# Side-chain replacements in a nanobody against muconolactone delta-isomerase

The target is muconolactone delta-isomerase from Chitinophagaceae.

Target sequence: MKKFQAVIHFTMDDSFMNLIPSHRTYINYLINKKIVDSYAVSMESRTVWITINAESKTEADKYLAKSPLYRYWSYHIEELVVYDGQLFRLPTVQYN

Starting nanobody, numbered sequentially along the chain: EVQLVESGGGLVQPGGSLRLSCAASGVTFSTGLMGWFRQAPGKGREFVATHNINGDFPRTNYADSVKGRFTISRDNAGNSVYLQMNSLRAEDTAVYYCLFQPRGYGPGAPAYDYWGQGTQVTVSS

Modelled complex:
Amino acid sequence: MKKFQAVIHFTMDDSFMNLIPSHRTYINYLINKKIVDSYAVSMESRTVWITINAESKTEADKYLAKSPLYRYWSYHIEELVVYDGQLFRLPTVQYN
Amino acid sequence: EVQLVESGGGLVQPGGSLRLSCAASGVTFSTGLMGWFRQAPGKGREFVATHNINGDFPRTNYADSVKGRFTISRDNAGNSVYLQMNSLRAEDTAVYYCLFQPRGYGPGAPAYDYWGQGTQVTVSS
Repeated sequence: MKKFQAVIHFTMDDSFMNLIPSHRTYINYLINKKIVDSYAVSMESRTVWITINAESKTEADKYLAKSPLYRYWSYHIEELVVYDGQLFRLPTVQYN
Repeated sequence: EVQLVESGGGLVQPGGSLRLSCAASGVTFSTGLMGWFRQAPGKGREFVATHNINGDFPRTNYADSVKGRFTISRDNAGNSVYLQMNSLRAEDTAVYYCLFQPRGYGPGAPAYDYWGQGTQVTVSS
């Protein structure tokens, strides 16, 4: 099992907001299965950062392709050799 | 400088066909998100079809309203993206826009979207 960082840029249309609940349901499912370690979104550059546990880039890509928002995404995926943070060290305050 | 120019729009009767083209200069349609959105009078822009080249397996996505009738493609050199529109209906009337969003490593800042000027498609009997 390896760890991958997806860096995702997105465009939007009028229907984008309607798809967010189903997208978040999917992301929450991946987090609960420990497939996704972190999920962050910035509107400054319309960027999503997703950290994925998978055996390969191909498997990580398959998880991303199932998102309801996939049609709005361009991204690349990099394998990580170091991933650390407060969520792995302390009883946590949940972030969304 | 980067430009996307759409062509191939026009007036067509219901059931007819059109082929839209989007020519790129200053950039090639290599990786990232590329495709077509449309805007009908009095409405916002809506997704039509995209081709996503983000990993080893390119993927194609269509809005439910056009699935089975429209086909997105591109040339091998990445100079143009196409939309073949068959079985056209009155509700397909819109300005059609070409989009390219490179994977954040192209010219300019991350999350940079390139849009064309649009081409009018009118489906009327």

All structures and binding effects described here are computed, and none has been measured.

## CDR2 and CDR3 at the target's strands

What N54Y produces is weaker predicted binding. In the parent, here the starting design, Asn54 of CDR2 hydrogen-bonds to the backbone of target Trp73 and Tyr75 and rests against Ser74 and Tyr75. The mutant has no reliably modelled pose. Tyrosine probably cannot reproduce the fit of a short amide against this strand.

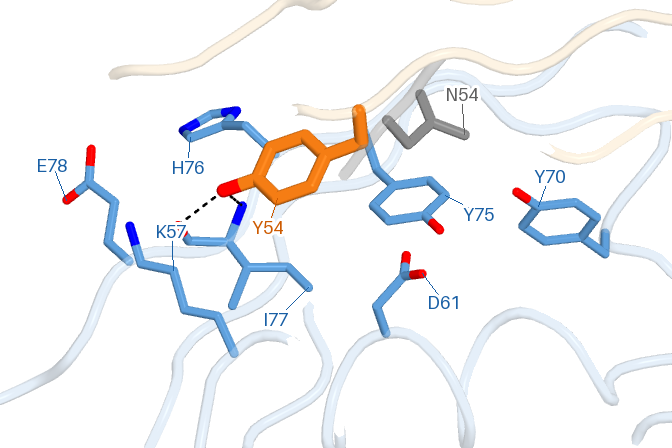
N54Y near target Tyr70, Tyr75 and His76, with the old side chain in gray, the new one in orange and target residues in blue. Only one of the repeated predictions is pictured each time, with dashes for its possible hydrogen bonds; the text counts only contacts that most of the models share.

When N54L is put into the same parent, predicted affinity falls, and the pose is again uncertain. Leucine is close to asparagine in size but has no polar side-chain atoms, which suggests that hydrogen bonding matters here as well as shape.

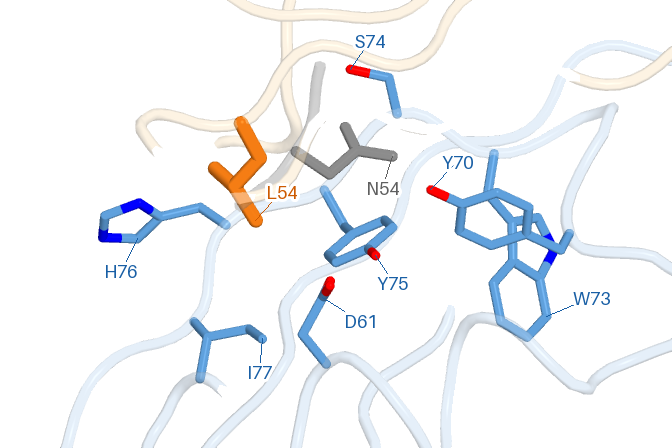
N54L near target Trp73, Ser74 and Tyr75.

What D113E does to modelled binding is strengthen it. Asp113 in CDR3 forms a hydrogen bond with target Thr11 and a salt bridge with target Arg46, and glutamate keeps both. The extra methylene may let the carboxylate reach them more comfortably, although the unchanged contacts do not explain the gain. This mutant becomes the parent.

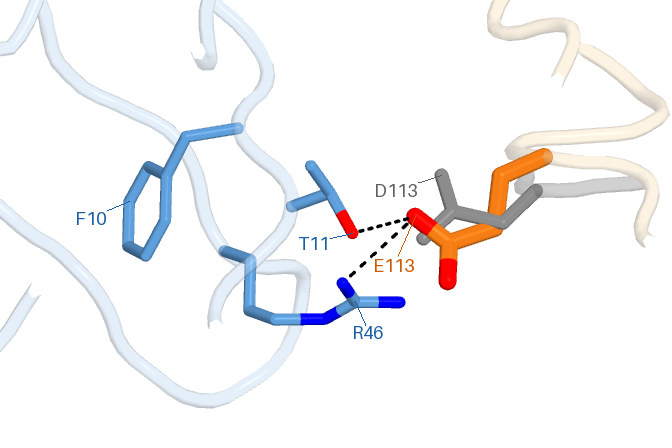
D113E with target Phe10, Thr11 and Arg46.

## Around the target's Tyr70–Tyr75 segment

N52R produces much weaker predicted binding. Asn52 in CDR2 lies against target Tyr70 and hydrogen-bonds to the backbone of Tyr70 and Trp73, where a helix gives way to a strand. With arginine, the binder cannot be placed reliably. A long, charged side chain seems ill suited to backbone groups held so close.

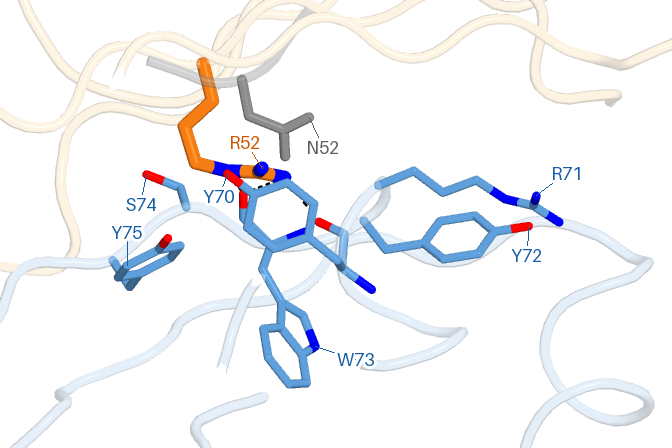
N52R beside the target segment from Tyr70 to Tyr75.

With G32K in the binder, predicted affinity falls sharply. Gly32 in CDR1 only grazes target Ser74. Lysine finds no lasting partner, and binder Gln101 loses its packing against target Phe10. The added side chain may disturb the neighboring CDR3, or CDR1 may need the backbone freedom of glycine.

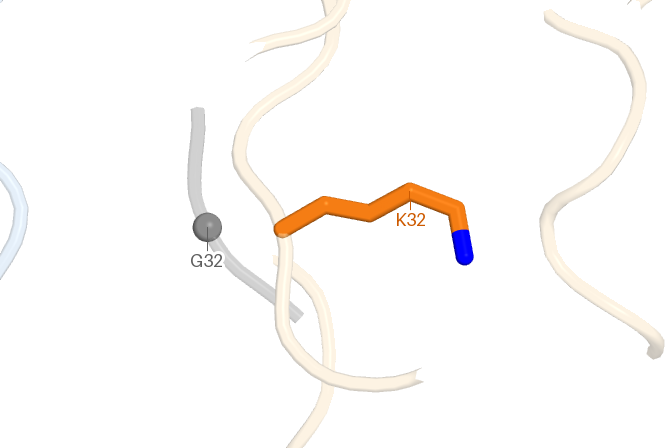
G32K, with the old binder laid onto the new pose and no target residue close enough to be drawn.

What N54L does in the parent carrying Glu113 is weaken predicted binding greatly. No dependable pose emerges, so the earlier gain in CDR3 does not appear to compensate for removing the amide that bonds to the backbone of target Trp73 and Tyr75.

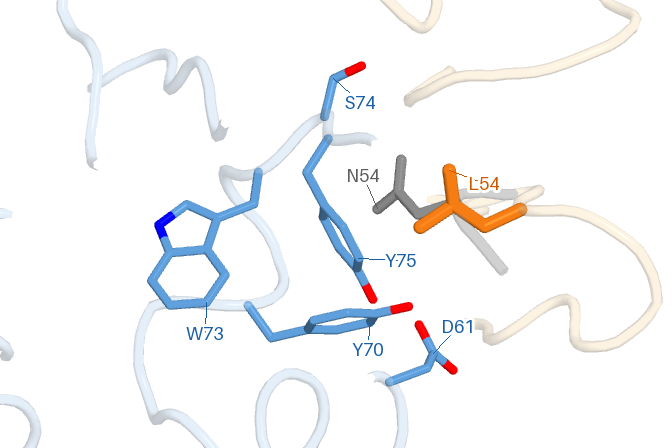
N54L near target Tyr70, Trp73, Ser74 and Tyr75.

The result of T50S is tighter predicted binding. Thr50 in CDR2 hydrogen-bonds to the backbone of target Arg71, whereas serine makes only glancing contact with that residue, so the contacts do not account for the improvement. Removing a methyl group while keeping the hydroxyl might relieve crowding. Ser50 joins Glu113 in the parent.

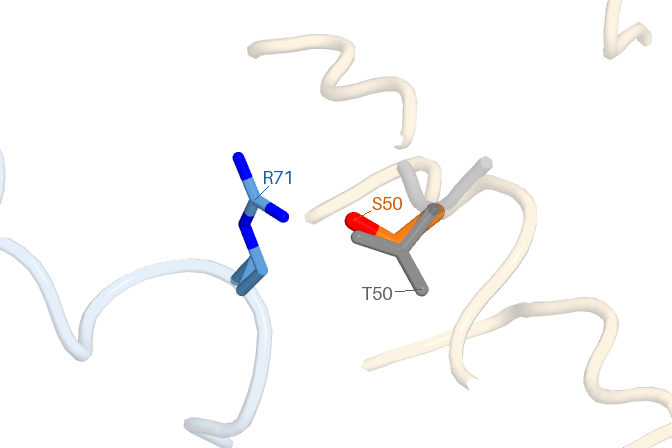
T50S beside target Arg71.

When R103K is introduced, predicted affinity holds about level. Arg103 in CDR3 packs against target Tyr75 and hydrogen-bonds to its backbone. Lysine keeps the packing but loses the bond, while binder Asn54 gains a hydrogen bond to target Tyr70. These changes may offset one another, or a long basic side chain may be sufficient. The parent retains arginine.

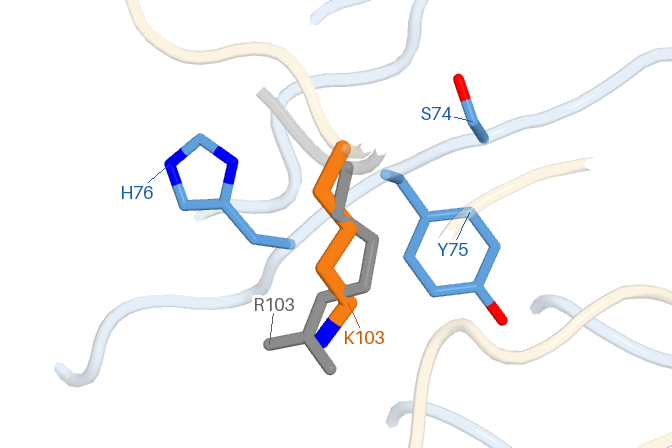
R103K with target Ser74, Tyr75 and His76.

N54F weakens modelled binding greatly. The ring lies against target Tyr75, His76 and Ile77, but the asparagine's bonds to the strand backbone are gone. Binder Asn52 also loses its bond to the backbone of target Tyr70, and binder Asp56 its bond to target Thr58. New contacts form from binder Leu33, Ser50 and Phe57 to target Ser74, Arg71 and Thr58, respectively, yet they seem a poor exchange for the polar network of CDR2.

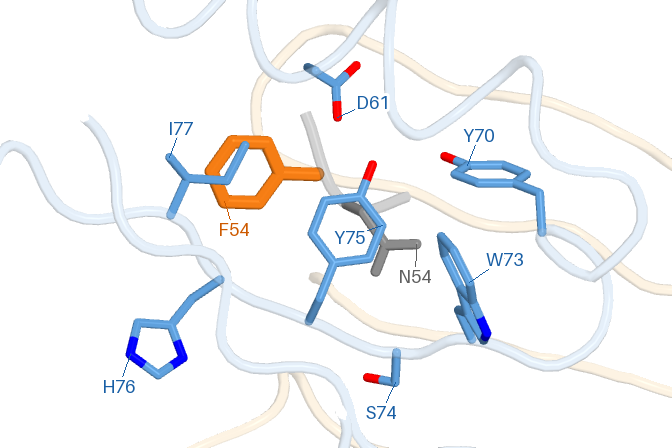
N54F with target Trp73, Tyr75, His76 and Ile77.

What N52R produces in the parent carrying Ser50 is again far weaker predicted binding, with no trustworthy pose. The smaller neighbor at position 50 apparently does not help arginine replace the bonds from Asn52 to the backbone of target Tyr70 and Trp73.

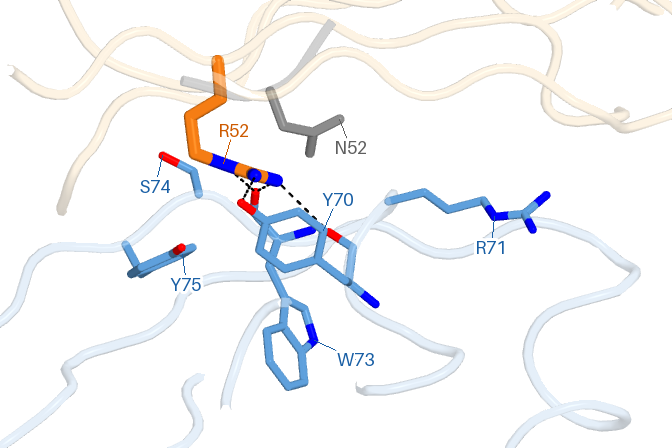
N52R near target Tyr70, Arg71 and Trp73.

## CDR1 and CDR2 at the helices and adjoining strand

When R59S is put into the binder, predicted affinity drops steeply. Arg59 in CDR2 forms a salt bridge with target Asp61 and lies across Ala65 and Tyr70, all in helices. Serine has neither the charge nor the reach, and the mutant's pose is unresolved. The loss of either property could be responsible.

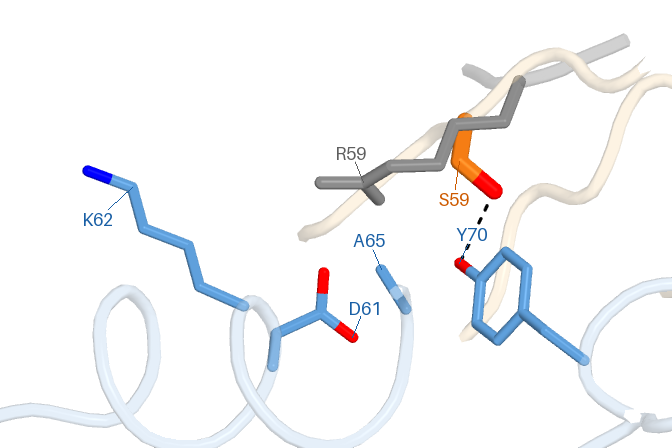
R59S with target Asp61, Ala65 and Tyr70.

What L33I does to predicted binding is weaken it markedly. Leu33 in CDR1 packs against the aromatic target residues Tyr72 and Trp73, and the isoleucine mutant has no convincing pose. The two side chains have the same composition, so branching nearer the backbone probably spoils a close fit.

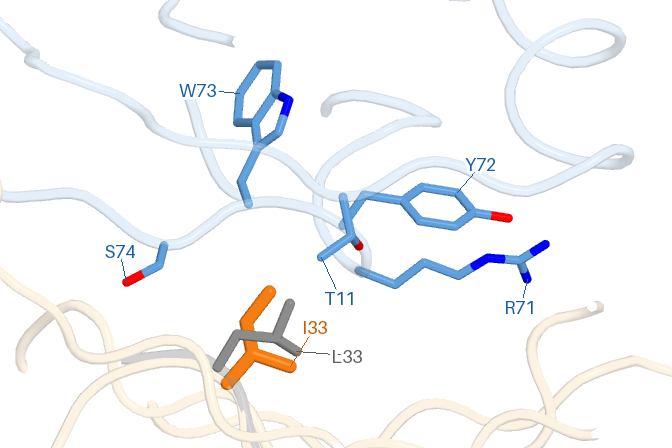
L33I near target Tyr72 and Trp73.

L33F likewise produces far weaker predicted binding and leaves the pose in doubt. An aromatic ring might seem a natural partner for target Tyr72 and Trp73, but it is larger and flatter than leucine. Together, these mutants suggest that the site selects for shape as well as hydrophobicity.

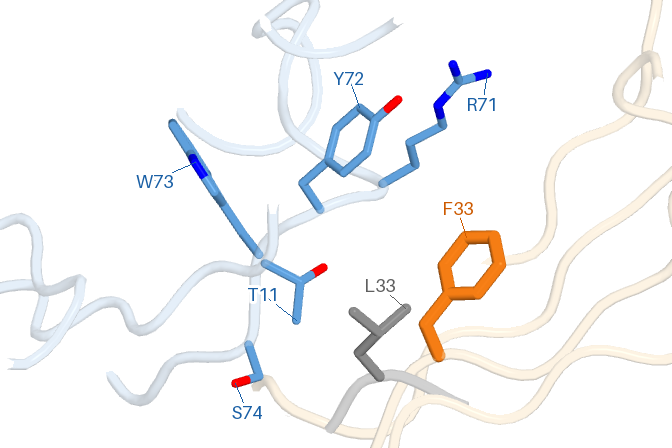
L33F near target Tyr72 and Trp73.

With N54H in place, predicted affinity falls. Histidine keeps the packing against target Ser74 and Tyr75 and the bond to the Tyr75 backbone, but loses the bond to Trp73. Binder Leu33 gains packing on target Ser74, and binder Ser50 bonds to the backbone of target Arg71, while binder Arg45 and Asp56 lose bonds to target Met12 and Thr58. The penalty is milder than for phenylalanine in the same parent, consistent with a polar ring doing part of the amide's job.

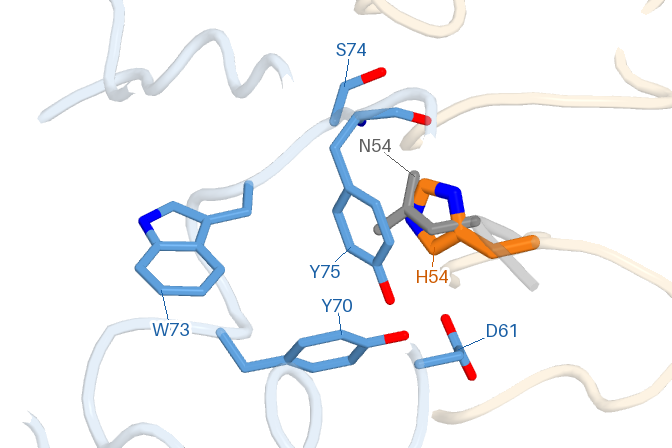
N54H with target Trp73, Ser74 and Tyr75.

G32K, now in the parent carrying Ser50, again weakens predicted binding severely, this time leaving no credible pose. Because the glycine scarcely meets target Ser74, its value probably lies in its small size or backbone conformation.

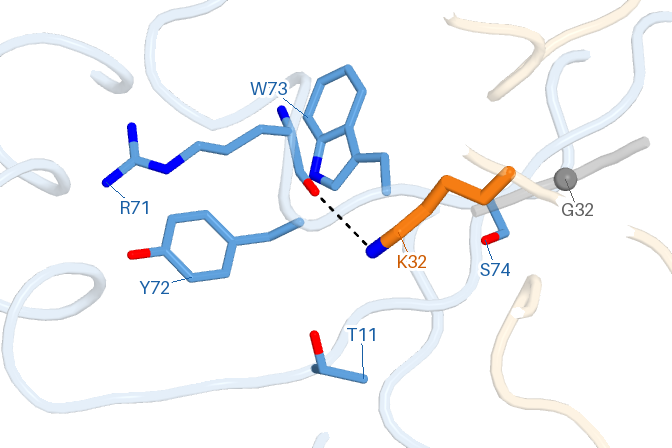
G32K near target Tyr72, Trp73 and Ser74.

## The CDR3 and CDR2 loops

What Q101L+A111P+E113N produces is tighter predicted binding. All three replacements lie in CDR3. Leu101 gives up the glutamine's hydrogen bond to the backbone of target His9, but keeps the packing against His9, Phe10 and Ser74 and the main-chain bond to Ser74. Pro111 rests on target His9, where alanine had no persistent contact. Asn113 loses the salt bridge to target Arg46 and only brushes Phe10, Thr11 and Arg46.

Elsewhere, binder Gly104 gains a main-chain bond to target His76, and binder Pro110 meets target Ser45. Binder Leu33 loses its packing on target Trp73, and binder Arg45 its main-chain bond to target Asp14. Nonpolar packing and a stiffer loop may outweigh the lost polar contacts, but no single replacement can be credited. All three pass into the parent.

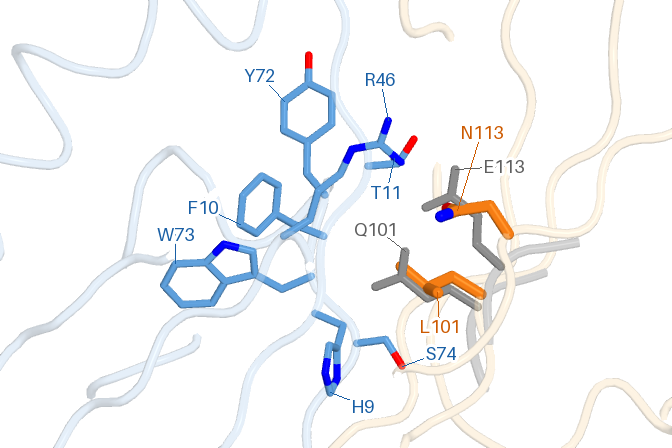
Q101L and E113N with target His9, Phe10, Thr11, Arg46 and Ser74.

When N52T is put into this parent, predicted affinity falls sharply and the pose becomes unreliable. Threonine is small and polar, but its hydroxyl probably cannot reach the backbone of both target Tyr70 and Trp73 as the amide does. Excess bulk is therefore unlikely to be the only way to disrupt position 52.

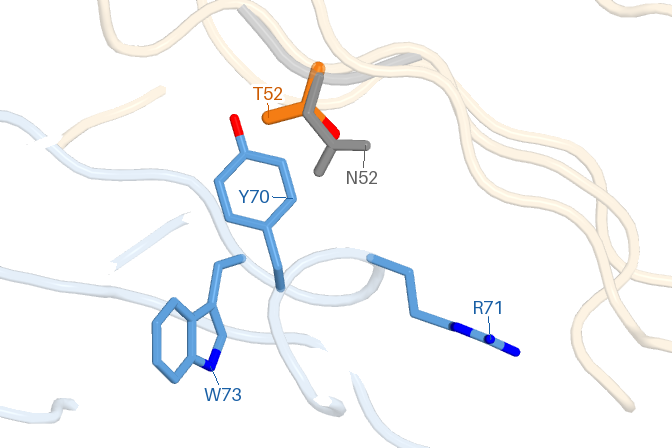
N52T near target Tyr70, Arg71 and Trp73, with the mutant laid onto the earlier design's pose.

What G104D does to modelled binding is strengthen it. The main-chain bond from Gly104 in CDR3 to target His76 disappears, and aspartate makes no sustained contact of its own. However, binder Leu33 regains target Trp73, binder Tyr105 packs against target His9, and binder Asn113 bonds to target Thr11. Binder Arg103 loses its bond to the backbone of target Tyr75, and binder Pro110 leaves target Ser45. The benefit seems indirect, perhaps arising from a change in loop shape. Asp104 is carried forward.

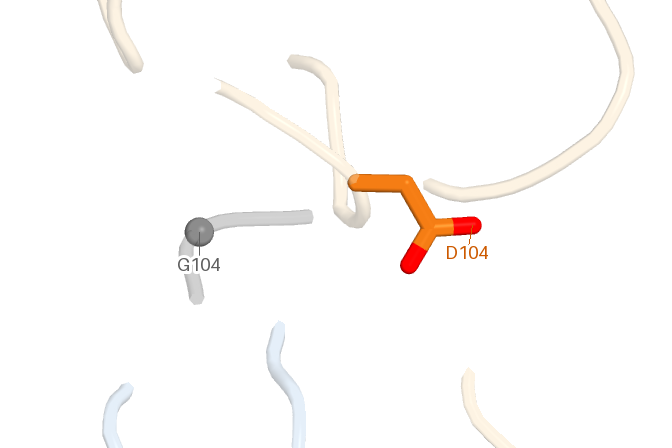
G104D, with the old binder laid onto the new pose and no target residue close enough to be drawn.

G55S produces weaker predicted binding. Gly55 in CDR2 lightly touches target Asp61, and serine adds a hydrogen bond to it. Binder Phe57 gains packing on target Thr58 and Asp61, and binder Leu33 on target Ser74, but binder Asp56 loses its bond to target Thr58 and binder Tyr105 leaves target His9. The new bond may come at the cost of a loop conformation that favors glycine.

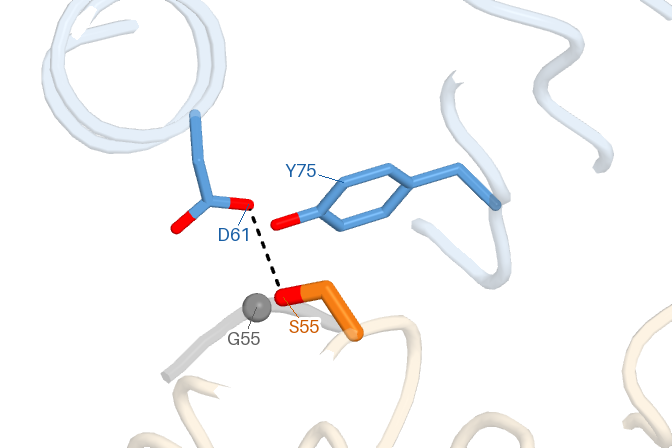
G55S with target Asp61 and Tyr75.

## The complete interface

The best design is the G104D mutant, which differs from the start by T50S+Q101L+G104D+A111P+D113N. Its predicted binding is far stronger than that of the starting design, and its interface is modelled with confidence.

Final sequence: EVQLVESGGGLVQPGGSLRLSCAASGVTFSTGLMGWFRQAPGKGREFVASHNINGDFPRTNYADSVKGRFTISRDNAGNSVYLQMNSLRAEDTAVYYCLFLPRDYGPGAPPYNYWGQGTQVTVSS

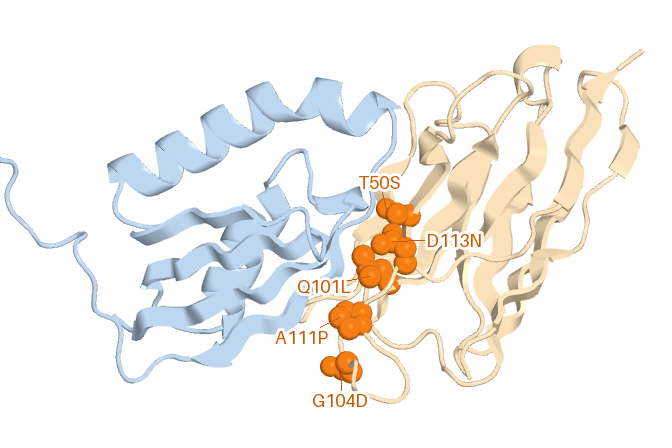
The whole final complex, with the target in pale blue, the binder in pale orange and side chains that differ from the start as orange spheres.

The predictions favor a binder that grips the target's Tyr70–Tyr75 backbone with short amides. Asparagine is preferred at binder positions 52 and 54 over every alternative tried. Nearby, the models favor leucine at 33 against target Tyr72 and Trp73, serine at 50 beside target Arg71, and arginine at 59 across target Ala65 and Tyr70. Arg59 has no salt bridge in the final model, so its reach may count as well as its charge. Framework residues Phe37 and Phe47 also cover target Tyr72, although neither was varied.

In CDR3, the favored combination places Leu101 and Pro111 against target His9, with the neutral Asn113 bonding to target Thr11 and the Phe10 backbone. A salt bridge to target Arg46 appears dispensable in that setting. Binder position 103 accepts arginine or lysine against target Tyr75, and aspartate at 104 seems to help indirectly.

The predictions argue against rings or leucine at binder position 54, arginine or threonine at 52, isoleucine or phenylalanine at 33, and a short side chain such as serine at 59. They also favor keeping Gly32 and Gly55, where a replacement can lower modelled affinity even though the glycine itself hardly touches the target.